# An antibody Fv against an AraC-type arabinose-binding domain

The target is an AraC-type arabinose-binding/dimerisation domain-containing protein from Actinomycetes.

Target sequence: MLIRLDDPPAVANVGVGVHGTTGLRDVFELPDLWQLHLYGYAAELTVGDTTHAIRPGRVSLIPPGARVEYRYRGRSEHLYAHFSAPGRARRAAYP

Starting heavy and light chains, each numbered sequentially: VH: QVQLQQSGAELVKPGASVKLSCKASGYTFTDYVIQWVKQRPGQGLEWIGEIQPGNGNTNYNQKFKGKATLTVDTSSSTAYMQLSSLTSEDSAVYYCANVFFDDNYWGQGTTLTVSS VL: DVVMTQTPLSLPVSLGDQASISCRSSQSLQGSFGINYLHWYLQKPGQSPKLLIYKGSKRFSGVPDRFSGSGSGTDFTLKISRVEAEDLGVYFCSQDDYLPITFGGGTKLEIK

Modelled complex:
Amino acid sequence: MLIRLDDPPAVANVGVGVHGTTGLRDVFELPDLWQLHLYGYAAELTVGDTTHAIRPGRVSLIPPGARVEYRYRGRSEHLYAHFSAPGRARRAAYP
Amino acid sequence: QVQLQQSGAELVKPGASVKLSCKASGYTFTDYVIQWVKQRPGQGLEWIGEIQPGNGNTNYNQKFKGKATLTVDTSSSTAYMQLSSLTSEDSAVYYCANVFFDDNYWGQGTTLTVSS
Amino acid sequence: DVVMTQTPLSLPVSLGDQASISCRSSQSLQGSFGINYLHWYLQKPGQSPKLLIYKGSKRFSGVPDRFSGSGSGTDFTLKISRVEAEDLGVYFCSQDDYLPITFGGGTKLEIK
């Protein structure tokens, strides 16, 4: 993953997200914001045709406009930050 | 190397309870999902439920709610399944497994015989 | 619950034959990105199940290329191009797109 950090990011939101209590799947897309997640659970994260394992203690960095699908295994709690990167990102890869 | 070592065979009377164990080694216990599966002789597999050691979350097959209780002891990297109010229908081989994502680790199975 | 219907229940073969096992689910197992949450296992006598094919068509590490999975949605097939003695046992399909996780009834691959 390659991100240009010449300027500090502009944080839009931080918090604790809780998912998986009403259904096993959620689909998300934030058109203008990066998403940083710190996970406390096991789940699957799908982006395009690639599925990634989520495990406690792992992090992910999801670029703006990426459509992602989570498959949870019950109540799933993570810390998040949503931000805009004022510099130009050259490329981003999933964690 | 990853191993799931299950407790030995059990012979118990109807109406009793039993607690089966599944000790994990060779990896970080809290990273995984531990599942429990029942197999009666000559029959297929039934999913009992699962537990995430990292947060204690459980999911049960509705058929086994009230029958099975899943717990973990993270200090010993051991998962447990308690079966209550045993009947002859509970006689089976019980597996613990870690098959989350592309993991494929199974315990050797524990044979439970419920006989008067 | 998602019902997994497996056919045939018994599949007698000669060594070297092609074998084909069908699994049908009562609901689509395809996620919003087209991934199929259907898996195939082999259980040999006295052993725990072992994963062969996951997510419909992906071969698990160490599984010979004579095993292949195909299908999508509700209809899935496991094929063995040339059956060997080590392939004998009971094959199960499994879905984990919905809870409870459910299994097919099994197909016994045996020498006729």

All structures and binding outcomes here are computed predictions, not measurements.

## Contacts in the heavy and light loops

The first design is heavy F100T + light F33L. Heavy F100, in CDR-H3, rests against target A42, A43, E44 and R73, while light F33, in CDR-L1, covers target T46, G48, R67, V68 and E69. When modeled, the pair appears to impair binding, so the starting design remains the incumbent. No reliable bound arrangement emerges. Losing broad aromatic surfaces is a plausible cause, but neither change can be blamed individually.

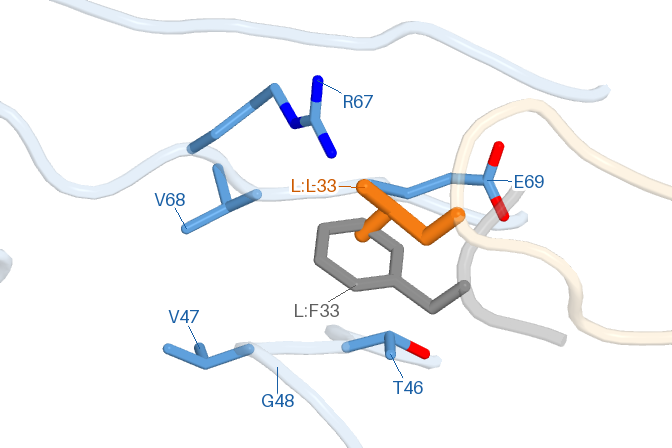
Light F33L near target T46, R67, V68 and E69, with the old side chain gray, the new one orange and target residues blue. Dashes in these pictures mark polar contacts in a single prediction; the text follows the consensus of the predictions, so the two can differ.

Next comes light D96P, in CDR-L3. The aspartate forms a salt bridge with target R71 and also hydrogen-bonds to it through its own backbone. Judged against the incumbent, the variant's predicted hold is looser, and it is dropped. The complex cannot be placed with confidence. Proline removes the charge and restricts the backbone, so it probably endangers both interactions.

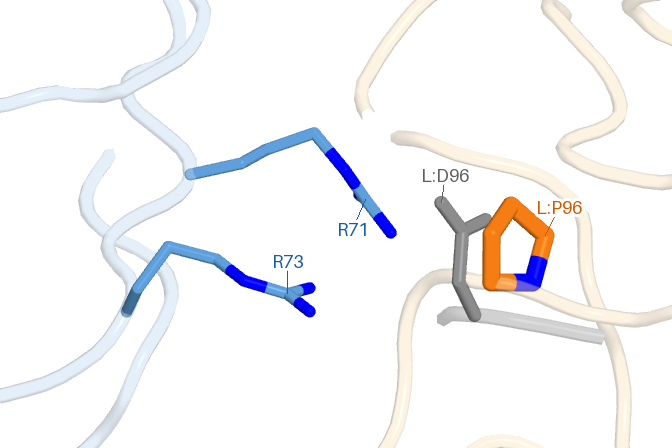
Light D96P beside target R71 and R73.

Heavy Q52Y alters a CDR-H2 glutamine that hydrogen-bonds to the backbone of target A42 and R73. This makes for a worse predicted binder, and the glutamine stays. There is no trustworthy structure to inspect, but a rigid ring is probably a poor substitute for a flexible amide that can both donate and accept hydrogen bonds.

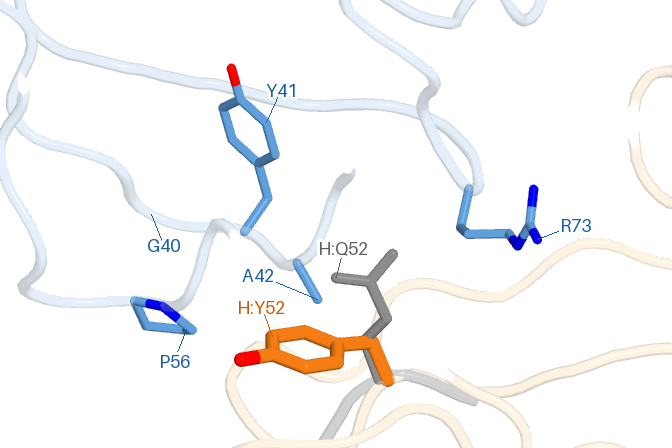
Heavy Q52Y near target G40, Y41, A42 and R73.

## CDR-L1 and the edge of CDR-H1

Heavy T30M + light G31Y changes two peripheral residues: heavy T30 grazes target P56, and light G31 only brushes target R25 and E69. With both changes, the modeled complex holds together about as before, and neither is kept. The methionine remains marginal. The tyrosine lies against target R25 and E69, and light D97 gains a backbone hydrogen bond to target R25. However, light S32 loses its backbone bond to target E69, and light D96 approaches the like-charged target E44. Gains and losses may cancel.

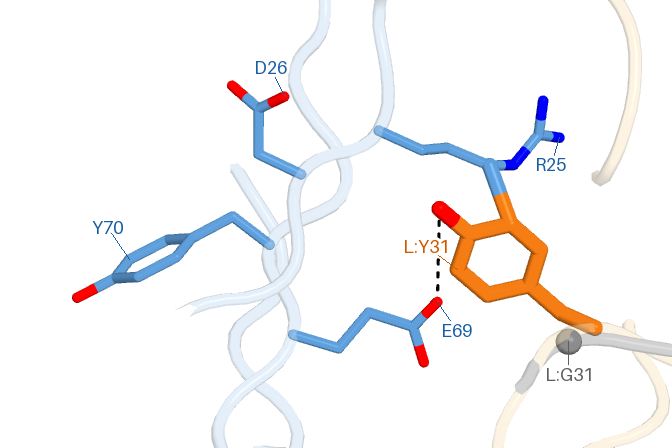
Light G31Y near target R25, D26, E69 and Y70.

Light F33Y adds a hydroxyl to the ring covering target T46, G48 and R67 through E69. The predicted effect on binding is null, so the incumbent keeps phenylalanine. Tyrosine still contacts target T46, G48 and E69, and hydrogen-bonds to the backbone of R67, but no longer lies against V68. It seems to trade some packing for a polar contact of similar value.

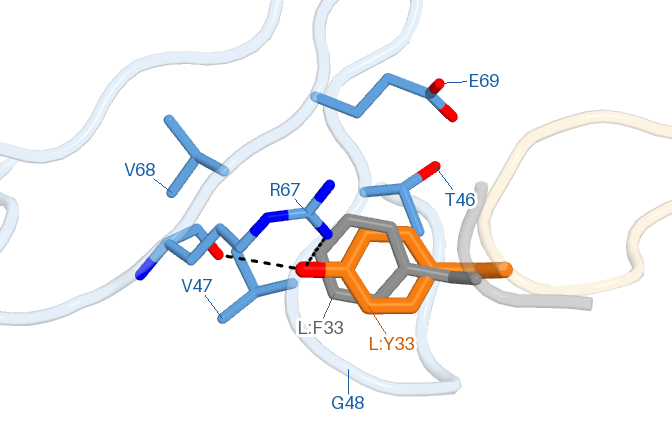
Light F33Y with target T46 through G48 and R67 through E69.

## The heavy loops beside target A42

Heavy F100Y makes the same substitution on the ring touching target A42, A43, E44 and R73. In the prediction, this variant seems to bind less strongly than the incumbent, and it is discarded. No dependable complex is obtained. The hydroxyl may lack room or a partner here. A substitution tolerated at one phenylalanine need not transfer to another.

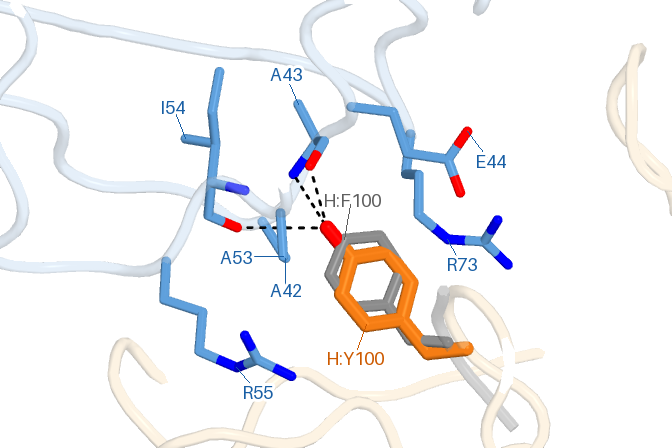
Heavy F100Y near target A42, A43, E44, A53, R55 and R73.

Heavy Q52L returns to the glutamine that bonds to the backbone of target A42 and R73. Modeling suggests that the change impairs binding, and the incumbent stands. Again the binding geometry is uncertain. Leucine is close to glutamine in size but cannot hydrogen-bond through its side chain. Taken with the tyrosine result, this suggests that the amide itself matters.

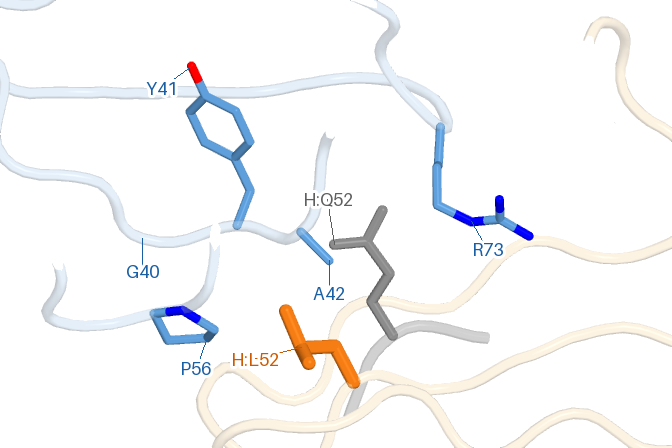
Heavy Q52L near target G40, Y41, A42 and R73.

## Light position 31

Light G31Y is now tried alone, replacing the glycine that skims target R25 and E69. Its predicted hold is neither firmer nor looser than the incumbent's, and it is not retained. The ring settles against target R25, but light S32 again loses its backbone bond to target E69, and light F33 leaves target R67. The added contact apparently comes at its neighbors' expense.

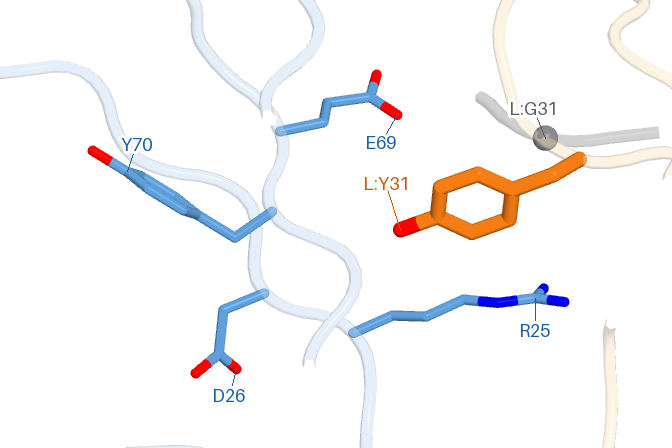
Light G31Y beside target R25 and E69.

Light G31S gives that same lightly engaged glycine a small polar side chain. It makes for a better predicted binder and becomes the incumbent. The serine itself only grazes target E69. Around it, light F33 reaches target V27 and light D97 gains a backbone hydrogen bond to target R25, although light S32 loses its bonds to target E69 and light D96 nears target E44. These mixed shifts do not clearly explain the gain. Perhaps serine steadies the loop without tyrosine's bulk.

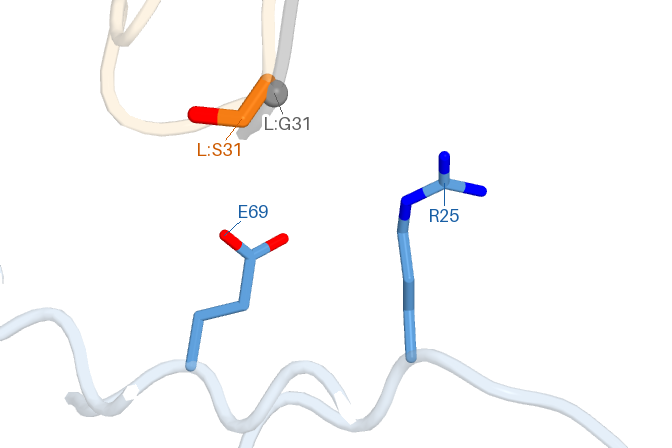
Light G31S with target R25 and E69.

## CDR-L3 facing target L24 and R73

On the design carrying light S31, light L99Y replaces a leucine that contacts target L24. Owing to this change, the modeled complex strengthens, and the variant takes over as incumbent. Tyrosine keeps target L24 and also reaches R73, probably helping because an aromatic face suits both leucine and arginine. Elsewhere, light S31 meets target R25, heavy F100 shifts from target E44 toward A53, and heavy D103 loses its salt bridge with target R55.

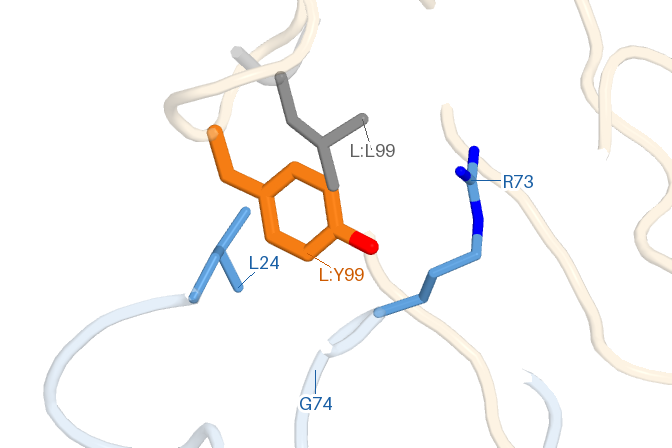
Light L99Y near target L24, R73 and G74.

Light Y99F + light I101D follows. The tyrosine lies against target L24 and R73, while the isoleucine scarcely reaches R73. The computed effect on binding is favorable, and both changes enter the incumbent. Light F99 keeps the ring's contacts and adds target G74, and light D101 forms a salt bridge with target R73. Light D96 also gains a backbone hydrogen bond to that arginine, while heavy Q52 loses its bond there. Charge pairing is an attractive explanation, but the two changes are not tested separately.

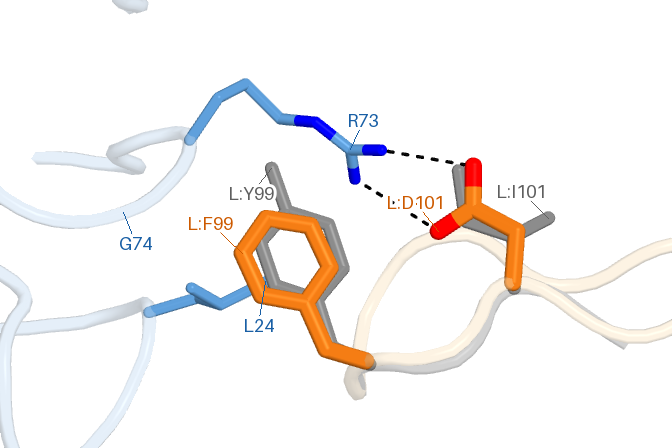
Light Y99F + light I101D with target L24, R73 and G74.

## Polar residues of the heavy chain

Heavy N55L replaces a CDR-H2 asparagine that hydrogen-bonds to the backbone of target G40. The variant is predicted to bind less strongly than the incumbent, so asparagine stays. Leucine rests on target Y41 instead. Heavy D31 loses contact with target R55 as heavy Y32 gains it, and heavy F100 moves from target A53 and R55 toward E44 and R73. The new packing probably fails to repay the lost hydrogen bond.

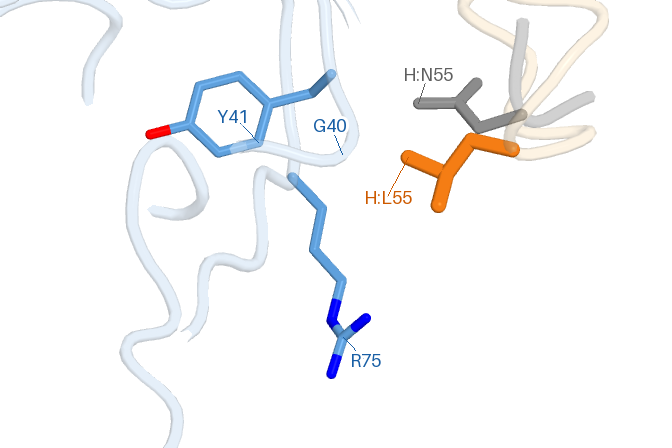
Heavy N55L near target G40, Y41 and R75.

Heavy E50Q neutralizes a glutamate that lies against target R73 and forms a salt bridge with it. As modeled, the change appears to leave binding unaffected, and it is not adopted. Glutamine hydrogen-bonds to both the side chain and backbone of target R73. Heavy Q52 switches partners, while heavy N55 and N57 lose their bonds to the target backbone. The charge may be dispensable because hydrogen bonds replace it and light D101 offers the arginine another acid.

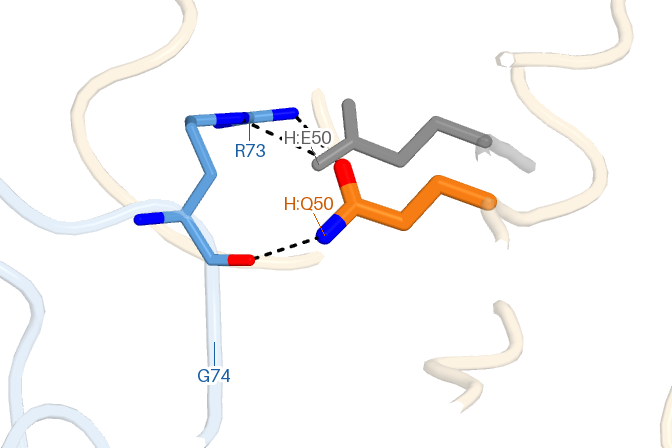
Heavy E50Q beside target R73 and G74.

## The rim of the interface

In heavy P53A + light S32A, the proline has no consistent target contact, and the serine hydrogen-bonds to target E69 through its own backbone. The predicted hold is about as firm as the incumbent's, and neither change is kept. Heavy A53 stays out of contact, and light A32 preserves the bond, which needs no hydroxyl. Light F33 and heavy D31 gain backbone bonds to target E69 and R55, respectively, while heavy F100 leaves target A53, with no evident net benefit.

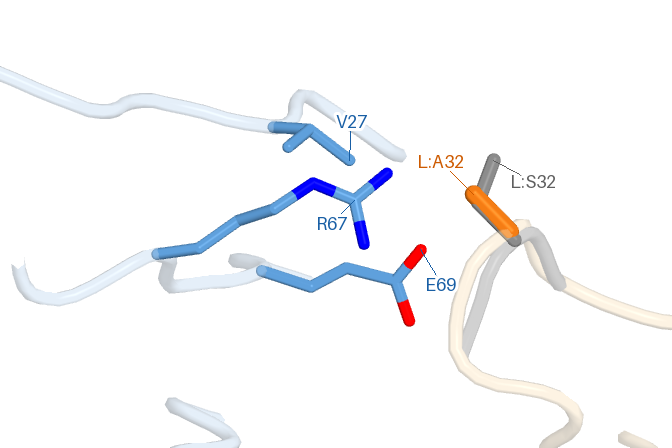
Light S32A near target V27, R67 and E69.

Light Q30L changes a CDR-L1 glutamine that just brushes target R25. The predicted binder is essentially unchanged, and the incumbent stands. Leucine is equally marginal, so this position probably lies too far out for the change in polarity to matter.

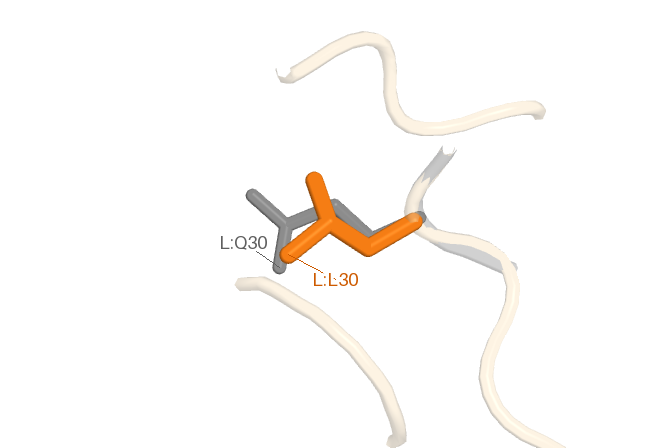
Light Q30L, with no target residue close enough to be drawn.

Light S32A alone revisits the serine whose backbone bonds to target E69. The modeled complex stays as stable as before, so serine is retained. Alanine keeps the bond, and the extra backbone bonds from light F33 and heavy D31 reappear. The main chain seems to do the work at this position.

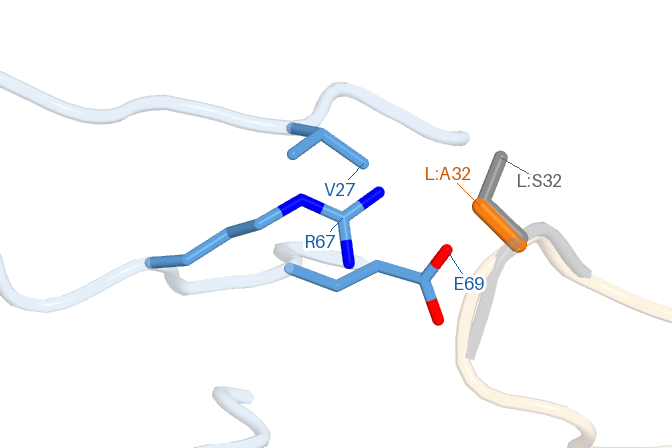
Light S32A with target V27, R67 and E69.

Heavy T30V swaps the hydroxyl for a methyl on the threonine grazing target P56. Its computed effect on binding is null, and the incumbent is unchanged. Valine, like methionine earlier, hardly engages target P56 and so probably has little to contribute.

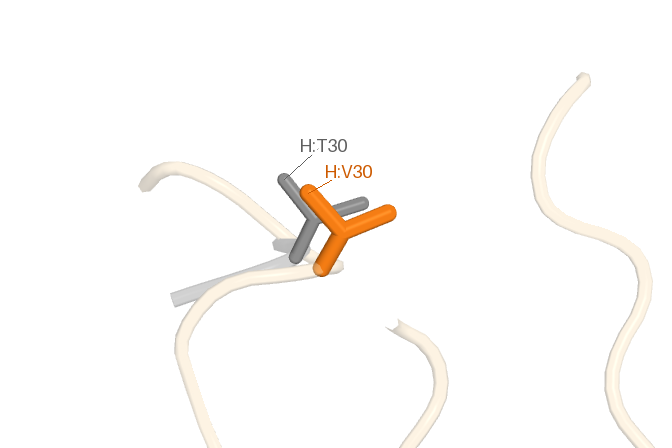
Heavy T30V, with no target residue near enough to be shown.

## The interface as a whole

The best design carries light G31S + light L99F + light I101D, with the heavy chain unaltered. It is predicted to bind far better than the starting design, although confidence in its modeled interface is only moderate.

Final sequences: VH: QVQLQQSGAELVKPGASVKLSCKASGYTFTDYVIQWVKQRPGQGLEWIGEIQPGNGNTNYNQKFKGKATLTVDTSSSTAYMQLSSLTSEDSAVYYCANVFFDDNYWGQGTTLTVSS VL: DVVMTQTPLSLPVSLGDQASISCRSSQSLQSSFGINYLHWYLQKPGQSPKLLIYKGSKRFSGVPDRFSGSGSGTDFTLKISRVEAEDLGVYFCSQDDYFPDTFGGGTKLEIK

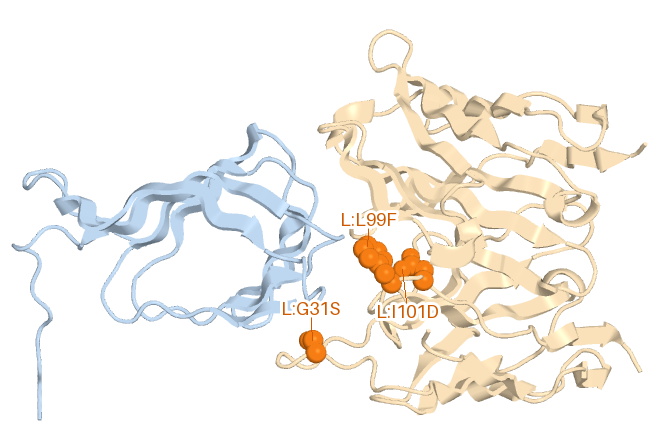
The whole final complex, with the target pale blue, the binder pale orange and side chains that differ from the start as orange spheres.

The predictions favor surrounding the target's arginines with acidic and aromatic side chains. Light D96 pairs with target R71, light D97 with R25, and heavy D31 with R55. Target R73 meets light D101 and heavy E50, where glutamine also serves, along with an aromatic ring at light 99 that extends to target L24.

They also favor rings across the target's strands: phenylalanine at heavy 100 over target A42, A43 and A53, and phenylalanine or tyrosine at light 33 by target T46 and E69. Heavy F101 and light Y37 add packing, though neither is varied. Exposed target backbone around G40 and A42 suits the amides of heavy N55 and Q52. At light 31, serine is preferred to glycine or tyrosine, and in the final model it touches target R25 and hydrogen-bonds to E69.

The predictions argue against leucine at heavy 52 or 55, tyrosine at heavy 52 or 100, proline at light 96, and shrinking heavy F100 and light F33 together. The changes tried at heavy 30 and 53 and light 30 and 32 offer no predicted gain.